The target is an HTH domain-containing protein from Cyanobium usitatum, possibly just one domain of it: MDFRKLCSALRLLETQGGDARIADAQIIALLMERGPQTYEQLCSHLALSNSAVSRTVQRLSAINRKGKPGFGLVAVERDPREGRRYLALLSQRGRVFLDGIEAS

The starting binder is a 124-residue nanobody: DVQLVESGGGLVHPGGSLRLSCAASGRNLSSYSLGWFRQAPGKDREFVAAIFGSNGYTYYADSVQGRFTISRDNDKNSVYLQMNSLKPEDTAVYYCAAWPSPEWGPNKDGEEYWGRGTQVTVSS

Structure prediction before any mutation:
């Protein structure tokens, strides 16, 4: 995991308010470093359970599992290589905020 | 209903270039992911390139990375594939496709759409 990406993820989460979690920053930083990742790749790279990855991606999404606004920093897309899988990736909002933070 | 029409295919020598276009009609696809797939005779259809609707991220198969560029023009409801440094193994029918994001938005269960394909032949 790139240390600079982790720092940027933490700064981004700090600006959003609320209760950020370690997994939130880990997932954001990994997506910054490697681009779109399957849930299996997130589990493997971060040593997180399927349920932990799923919950975290939903918290970071535009609408969380309770149907209320989430952080809006992560989006989910169908994996074009295999349509039964999904990819997590930074949302457009997440990319714009991170570009602003890294440009200092 | 929705129709995707590919164009720009043809015969080209190895090392050459082609630009594929795909125009959509019947629905605004600006919120959809758009992409290109290809199928060579006797093989399964394979992914080539995509541009995601959620954030504009471009994604490529390893075999075309660095040689092909996908782009979209939402005003023209179109997607393009610039193919450079073409090789005989790129010979295939190329299909344009559109699919919705499975996010928690209004298009999560939307229908996917496919074009009829355009032939690309790279003759050595």
């Amino acid at each position: 995991m790139d240390f600079r990406k982790l720092c940027s993820a933490l700064r981004l989460l700090e600006t959003q308010g609320g209760d950020a979690r370690i997994a939130d920053a880990q997932i954001i930083a990994l997506l910054m470093e490697r681009g779109p990742q399957t849930y299996e790749q997130l589990c493997s790279h971060l040593a997180l359970s399927n349920s932990a990855v799923s919950r975290t991606v939903q918290r970071l999404s535009a609408i969380n599992r309770k149907g209320k606004p989430g952080f809006g920093l992560v989006a989910v897309e169908r994996d074009p290589r295999e349509g039964r899988r999904y990819l997590a990736l930074l949302s457009q909002r997440g990319r714009v905020f991170l570009d602003g933070i890294e440009a200092s | 209903d929705v129709q995707l029409v590919e164009s720009g295919g043809g015969l080209v020598h190895p090392g050459g270039s082609l630009r594929l276009s795909c125009a959509a009609s019947g629905r605004n696809l600006s919120s959809y992911s758009l992409g290109w797939f290809r199928q060579a005779p006797g093989k399964d259809r394979e992914f080539v390139a995509a541009i995601f609707g959620s954030n504009g991220y471009t994604y490529y198969a390893d075999s075309v990375q660095g040689r092909f560029t996908i782009s979209r023009d939402n005003d023209k409801n179109s997607v393009y594939l610039q193919m450079n440094s073409l090789k005989p193994e790129d010979t295939a029918v190329y299909y344009c496709a559109a699919w919705p994001s499975p996010e928690w938005g209004p298009n999560k269960d939307g229908e996917e759409y496919w074009g009829r394909g355009t032939q690309v032949t790279v003759s050595s």

The site centres on the target strands holding Ala75 to Arg78 and Tyr86 to Leu90, together with the loop containing Pro80 and Arg81. Nearby lie the target's Pro36, Ser91, Gln92 and Arg95. All structures and binding outcomes here are computed, not measured. Numbering is sequential along each chain rather than by an antibody scheme. Each step mutates the binder and is compared with the working design, the best so far.

Step 1. Where is Phe52His/Ser54Tyr/Tyr59Phe predicted to stand relative to the starting design?

Prediction: Far behind, with no reliable pose. Before mutation, these CDR2 residues all engage the target: Phe52 packs against Glu77, Pro80, Leu87 and Leu89, Ser54 hydrogen-bonds to Glu77, and Tyr59 contacts Pro80, Arg81 and Leu87. No single mutation can be blamed.

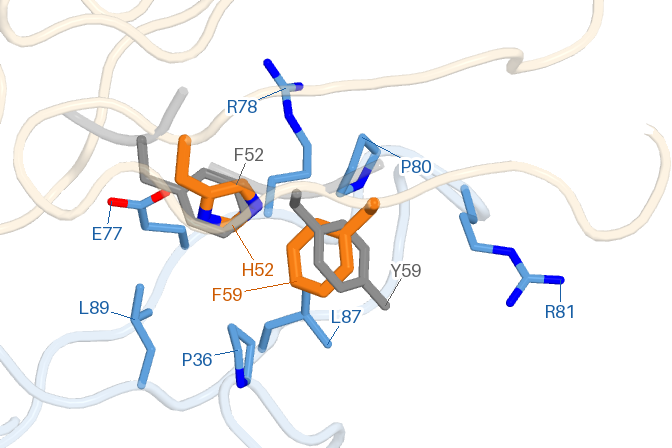
Phe52His and Tyr59Phe, old side chains gray and new ones orange, with target Glu77, Pro80, Arg81 and Leu87 in blue. These views use one predicted model apiece and draw its polar contacts as dashes; the discussion ignores those that don't recur across predictions.

Step 2. Is modelled binding increased, decreased or unchanged by Tyr57Thr/Glu112Thr?

Prediction: Greatly decreased. Tyr57 in CDR2 rests on target Pro36, and Glu112 in CDR3 forms a salt bridge with target Arg78. The variant docks uncertainly, perhaps because neutral threonine cannot supply that charge pair, though neither mutation is isolated.

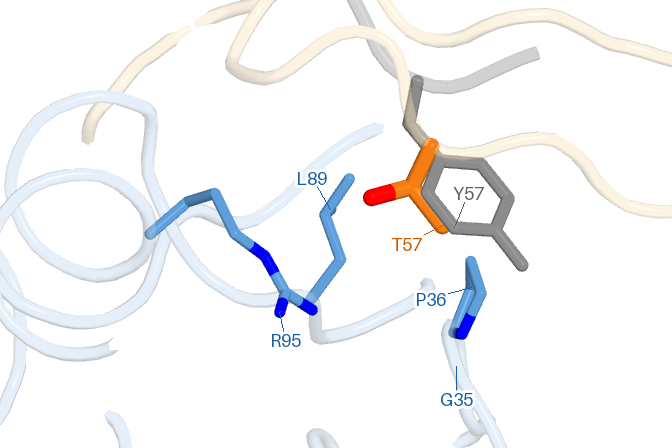
Tyr57Thr near target Pro36, Leu89 and Arg95.

Step 3. Is Gly56Asp/Pro102Phe/Glu103Met expected to bind more weakly or more strongly?

Prediction: Much more weakly, most likely. Gly56 in CDR2 has no steady contact, but in CDR3, Pro102 fits against target Val76, Glu77 and Tyr86, while Glu103 hydrogen-bonds to the Val76 backbone. No dependable pose remains, possibly because the loop loses its shape.

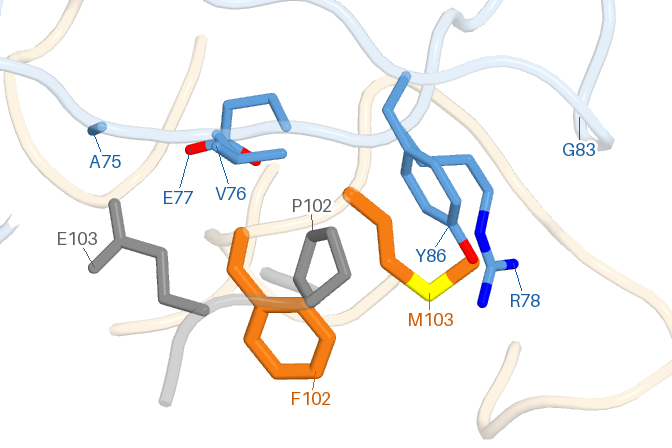
Pro102Phe and Glu103Met, overlaid on the earlier pose, near target Val76, Glu77 and Tyr86.

Step 4. Would Tyr59Phe alone be expected to raise or lower binding?

Prediction: Raise it, most likely. The ring still packs against target Pro80, Arg81 and Leu87, while the hydrogen bond to Arg81 disappears with the hydroxyl. That bond seems dispensable, although the contacts do not explain the gain. Tyr59Phe joins the working design.

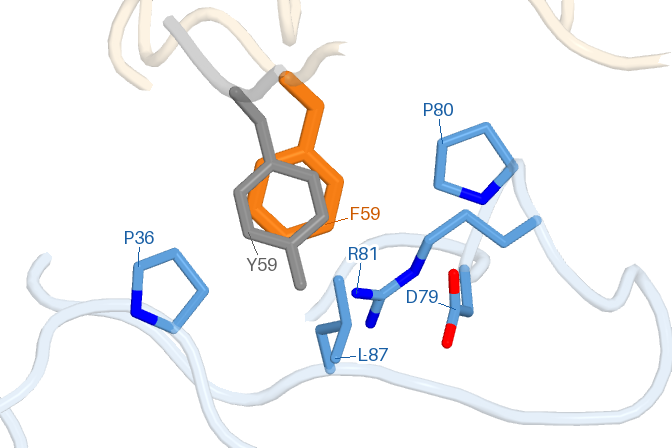
Tyr59Phe beside target Pro80, Arg81 and Leu87.

Step 5. How does Trp99Tyr alter predicted recognition of the target?

Prediction: Recognition worsens sharply. Trp99 in CDR3 lies against target Arg78 and Pro80, and tyrosine yields no convincing complex. The broad indole may cover these two residues in a way a single ring cannot.

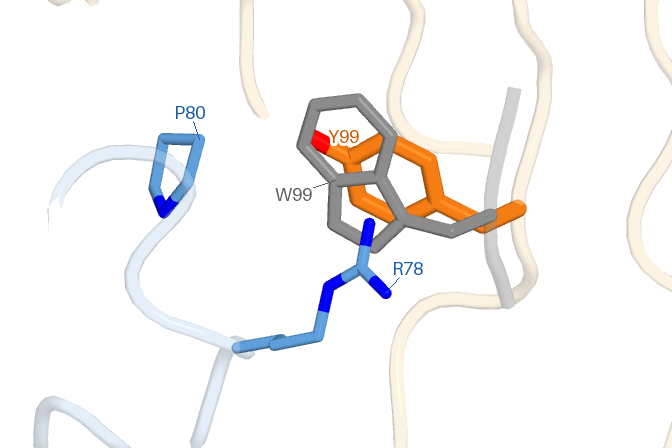
Trp99Tyr beside target Arg78 and Pro80.

Step 6. Is Phe59Trp expected to increase affinity?

Prediction: No; little change is expected. Tryptophan keeps the packing against target Pro80, Arg81 and Leu87, while binder Ala50 loses contact with Pro80. A larger aromatic apparently fits but adds nothing, so Phe59 stays.

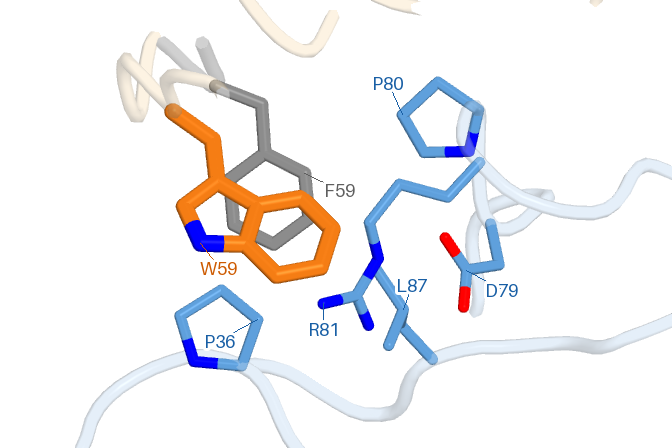
Phe59Trp beside target Pro80, Arg81 and Leu87.

Step 7. Where does Ser33Gly/Phe59Val/Ser101Asp stand in predicted binding?

Prediction: Far behind the working design, without a settled pose. The variant removes the CDR1 Ser33 hydroxyl that bonds to target Glu77, shrinks the side chain at 59, and puts an acid where CDR3 Ser101 grazes Glu77. Lost contacts or charge repulsion could be responsible.

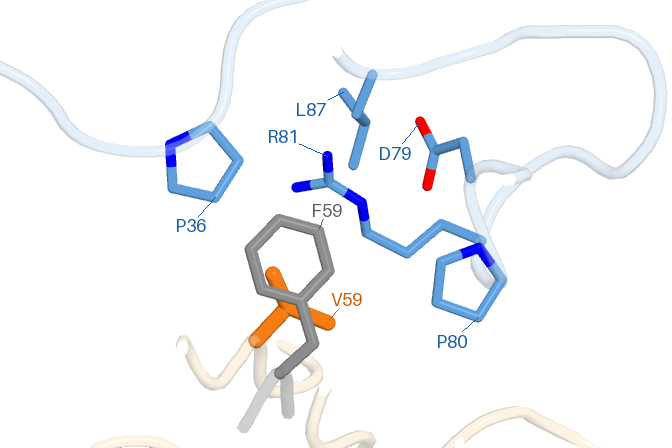
Phe59Val near target Pro80, Arg81 and Leu87.

Step 8. Does Asn55Trp leave modelled binding increased, decreased or unchanged?

Prediction: About unchanged. Asn55 in CDR2 touches target Leu89 and Ser91, hydrogen-bonds to the Leu90 backbone, and bonds to Arg95 through its own backbone. Tryptophan instead lies against Ser91 and Gln92, and this packing may offset the lost bonds. Asn55 is retained.

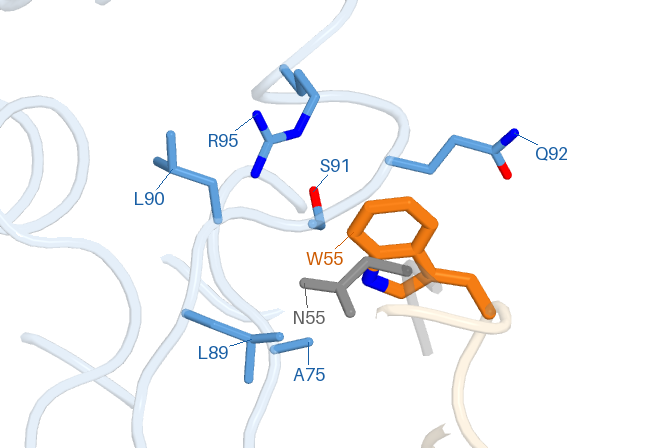
Asn55Trp near target Leu90, Ser91, Gln92 and Arg95.

Step 9. Would Phe52Trp/Ser101Lys/Pro102Val be predicted to bind more weakly or more strongly?

Prediction: Far more weakly, and its placement is uncertain. Tryptophan may crowd the spot Phe52 fills by target Leu87 and Leu89, and valine lacks the Pro102 ring that meets Tyr86. Lysine could in principle pair with target Glu77, but the three effects cannot be separated.

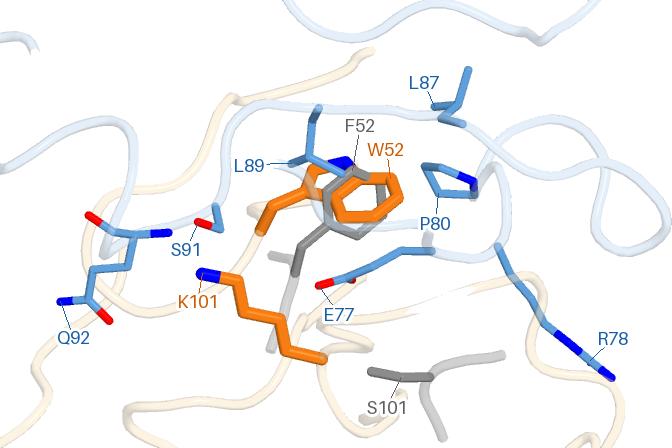
Phe52Trp and Ser101Lys near target Glu77, Pro80, Leu87 and Leu89.

Step 10. Should Phe52Asp raise or lower computed binding?

Prediction: Lower it greatly, with no credible pose. Phe52 covers target Pro80, Leu87 and Leu89 and adjoins Glu77. A short, charged aspartate probably leaves that hydrophobic surface uncovered and may also repel the glutamate.

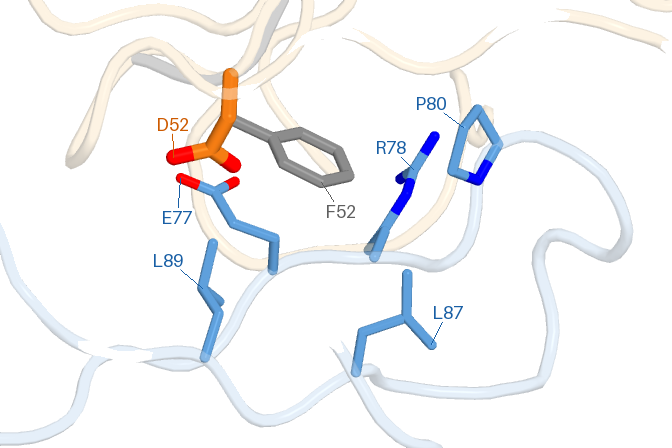
Phe52Asp, overlaid on the earlier pose, near target Glu77, Pro80, Leu87 and Leu89.

Step 11. What does Ser54Lys/Tyr57Ala do to modelled recognition?

Prediction: Recognition worsens. Ser54 bonds to target Glu77 through both side chain and backbone, and Tyr57 leans on target Pro36. Lysine offers Glu77 an opposite charge while alanine gives up the ring, but the pose is too doubtful to show which matters.

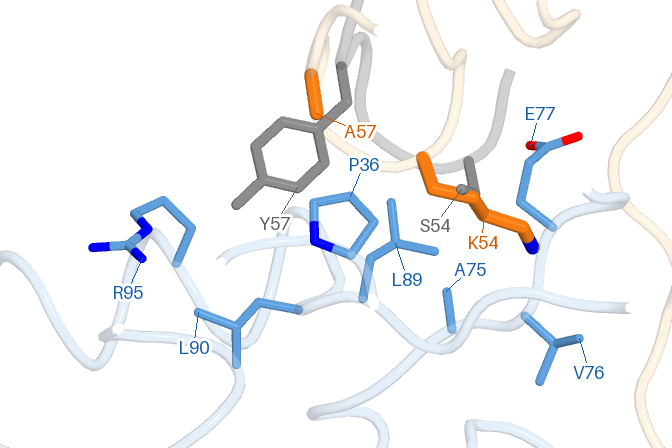
Ser54Lys and Tyr57Ala near target Pro36, Glu77 and Leu89.

Step 12. Is an increase in affinity expected from Asn55Leu/Trp99Leu?

Prediction: No; a large decrease is expected, and no firm pose emerges. Leucine can neither repeat the Asn55 side-chain bond to target Leu90 nor match the flat face of Trp99 against target Arg78 and Pro80. Steps 5 and 8 make position 99 the likelier cause.

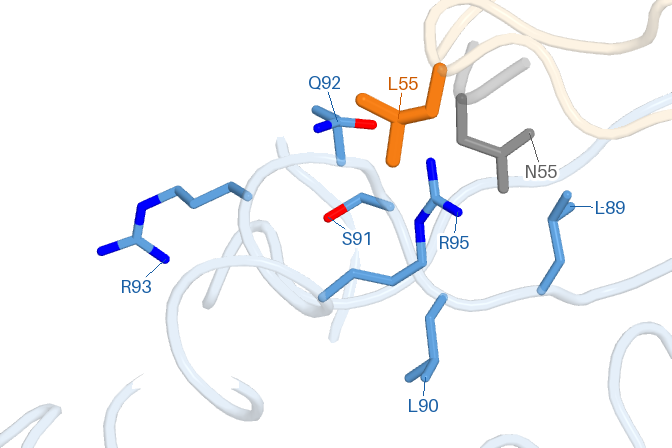
Asn55Leu, overlaid on the earlier pose, near target Leu89, Leu90 and Arg95.

Step 13. Where is Ser33Tyr/Glu103Gln predicted to rank against the working design?

Prediction: Far behind it, lacking a reliable pose. Glu103 has no steady contact in the working design, whereas Ser33 hydrogen-bonds to target Glu77. A bulky tyrosine may not fit there, though the glutamine could also contribute.

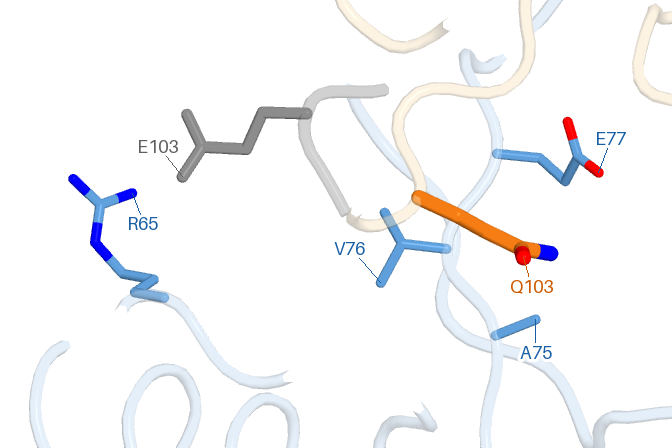
Glu103Gln, overlaid on the earlier pose, near target Ala75, Val76 and Glu77.

Step 14. Is predicted binding increased, decreased or unchanged with Phe59Lys?

Prediction: Sharply decreased, with no trustworthy pose. Lysine replaces the ring resting on target Pro80, Arg81 and Leu87 with a flexible, positive chain. Poorer packing and repulsion from Arg81 are both plausible.

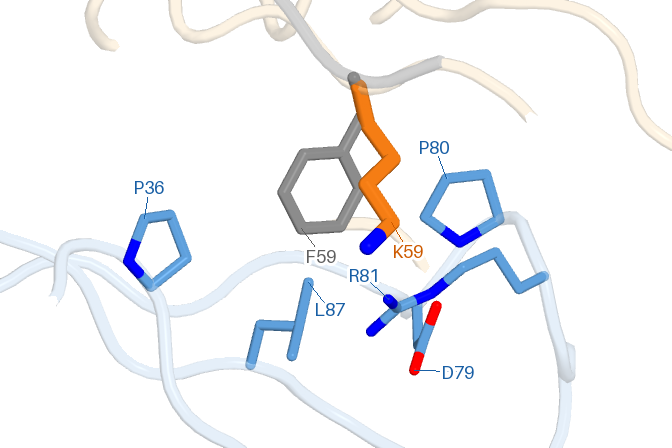
Phe59Lys, overlaid on the earlier pose, near target Pro80, Arg81 and Leu87.

Step 15. Is weaker or stronger binding expected of Gly53Thr/Phe59Arg/Glu103Lys?

Prediction: Much weaker, most likely, and the docking is unresolved. Threonine adds bulk where CDR2 Gly53 brushes target Glu77, and lysine reverses the charge at 103. Arginine at 59 could repel target Arg81, echoing step 14, but is not tested alone.

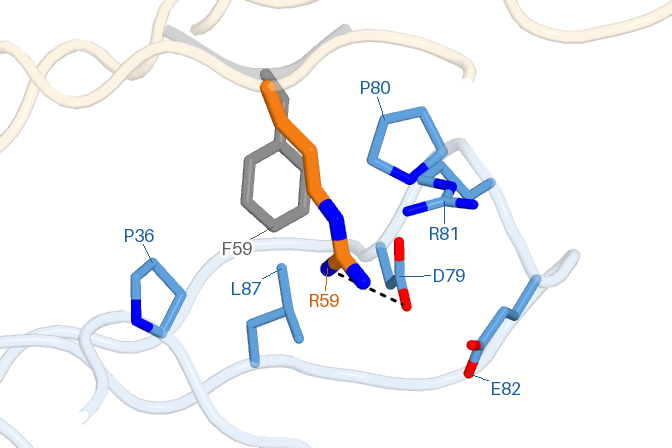
Phe59Arg near target Pro80, Arg81 and Leu87.

Step 16. Would Tyr57Thr/Trp104Val/Glu112Asp be expected to raise or lower binding?

Prediction: Raise it, most likely. Thr57 keeps contact with target Pro36, adds Leu89 and hydrogen-bonds to Arg95. In CDR3, Val104 gives up only glancing contacts with target Ile63 and Val76, and Asp112 preserves the salt bridge to Arg78. Binder Pro102 and Glu103 gain packing on target Arg78 and Ala75 respectively, while binder Ala50 leaves Pro80.

Credit cannot be divided, and all three mutations are carried forward. Because step 2 also contains Thr57, its setback now points toward the missing acid at 112.

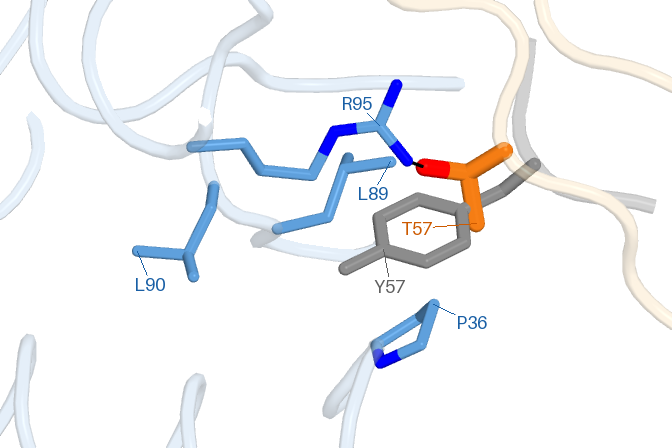
Tyr57Thr beside target Pro36, Leu89 and Arg95.

Step 17. How does Phe52Met/Asp112Glu change predicted recognition?

Prediction: Recognition becomes much worse. Methionine touches target Glu77 and Pro80 but misses Leu87 and Leu89. The pose shifts, with binder Asn55 and Thr57 losing Leu89 and binder Trp99 losing Arg78. Glu112 keeps its salt bridge, so the missing ring is the likelier cause.

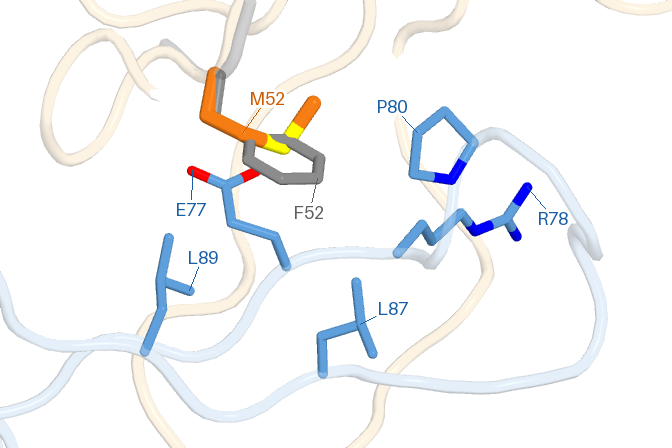
Phe52Met near target Glu77, Pro80, Leu87 and Leu89.

Step 18. Is Phe59Ser expected to increase affinity?

Prediction: No; a large drop is expected. Phe59 now packs against target Pro36, Pro80, Arg81 and Leu87, whereas serine offers only a hydrogen bond to Arg81. The binder's Tyr60 backbone also bonds to Arg81 and its Ser54 gains packing on Glu77, while its Glu103 leaves Ala75. The new bonds apparently cannot replace aromatic packing.

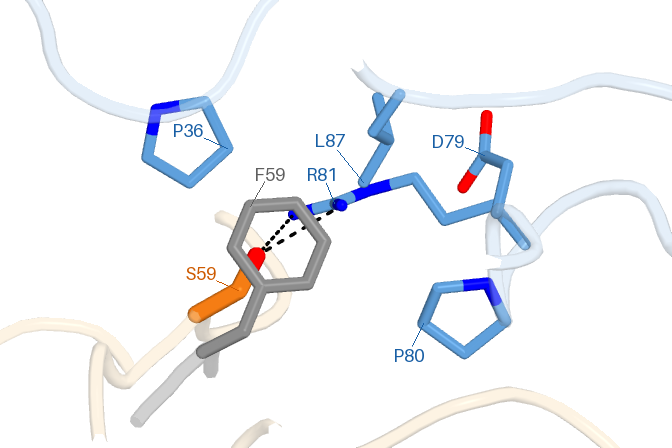
Phe59Ser near target Pro36, Pro80, Arg81 and Leu87.

Step 19. Where does Ser54Pro/Pro100Glu stand in modelled binding?

Prediction: Ahead of the working design. Pro54 forfeits the hydrogen bonds to target Glu77 and only skims Gln92, while CDR3 Glu100 grazes target Arg78 as proline did. Binder Asn55 gains a hydrogen bond to Arg95 but stops packing on Leu89 and Ser91, and binder Ser33 loses its bond to Glu77. These contacts do not readily explain the gain; a stiffer CDR2 or attraction to Arg78 might. Both mutations are kept.

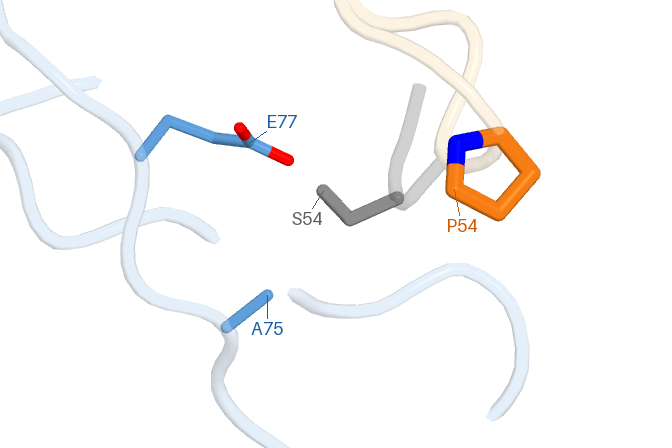
Ser54Pro near target Ala75 and Glu77.

The best design overall carries Ser54Pro/Tyr57Thr/Tyr59Phe/Pro100Glu/Trp104Val/Glu112Asp. It is predicted to bind far better than the start, with moderate confidence in its interface.

Its sequence is: DVQLVESGGGLVHPGGSLRLSCAASGRNLSSYSLGWFRQAPGKDREFVAAIFGPNGTTFYADSVQGRFTISRDNDKNSVYLQMNSLKPEDTAVYYCAAWESPEVGPNKDGEDYWGRGTQVTVSS

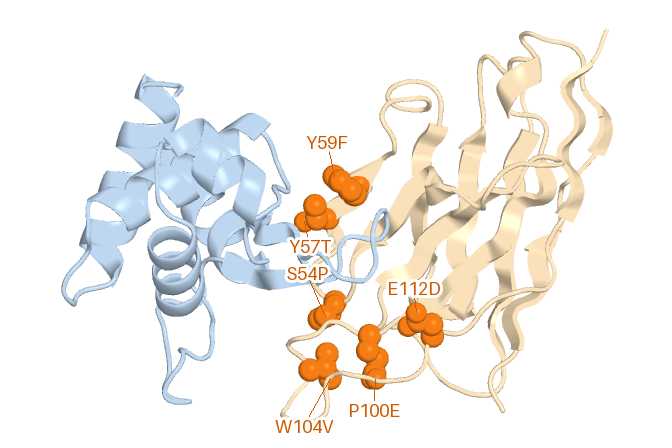
The final complex, target pale blue and binder pale orange, with side chains that differ from the start as orange spheres.

Against this target, the predictions favor aromatic packing around Pro80. That means binder Phe52 reaching target Leu87 and Leu89, phenylalanine or tryptophan at 59 against target Arg81 and Leu87, and Trp99 against target Arg78. Framework Phe37 and Phe47 also meet Pro80, though neither is varied.

Around this core, the favored design pairs an acid at 112 with target Arg78 and hydrogen-bonds Asn55 and Thr57 to target Arg95. Its Ser101 bonds to target Glu77, while its Pro102 and Glu103 lie along the strand at Val76. Support for these choices is less direct, and position 55 also accepts tryptophan.

The predictions argue against an acid at 52, a small or positive side chain at 59, and anything smaller than tryptophan at 99. Individual hydrogen bonds, such as those from binder Tyr59 and Ser54, appear easier to give up than the aromatic core.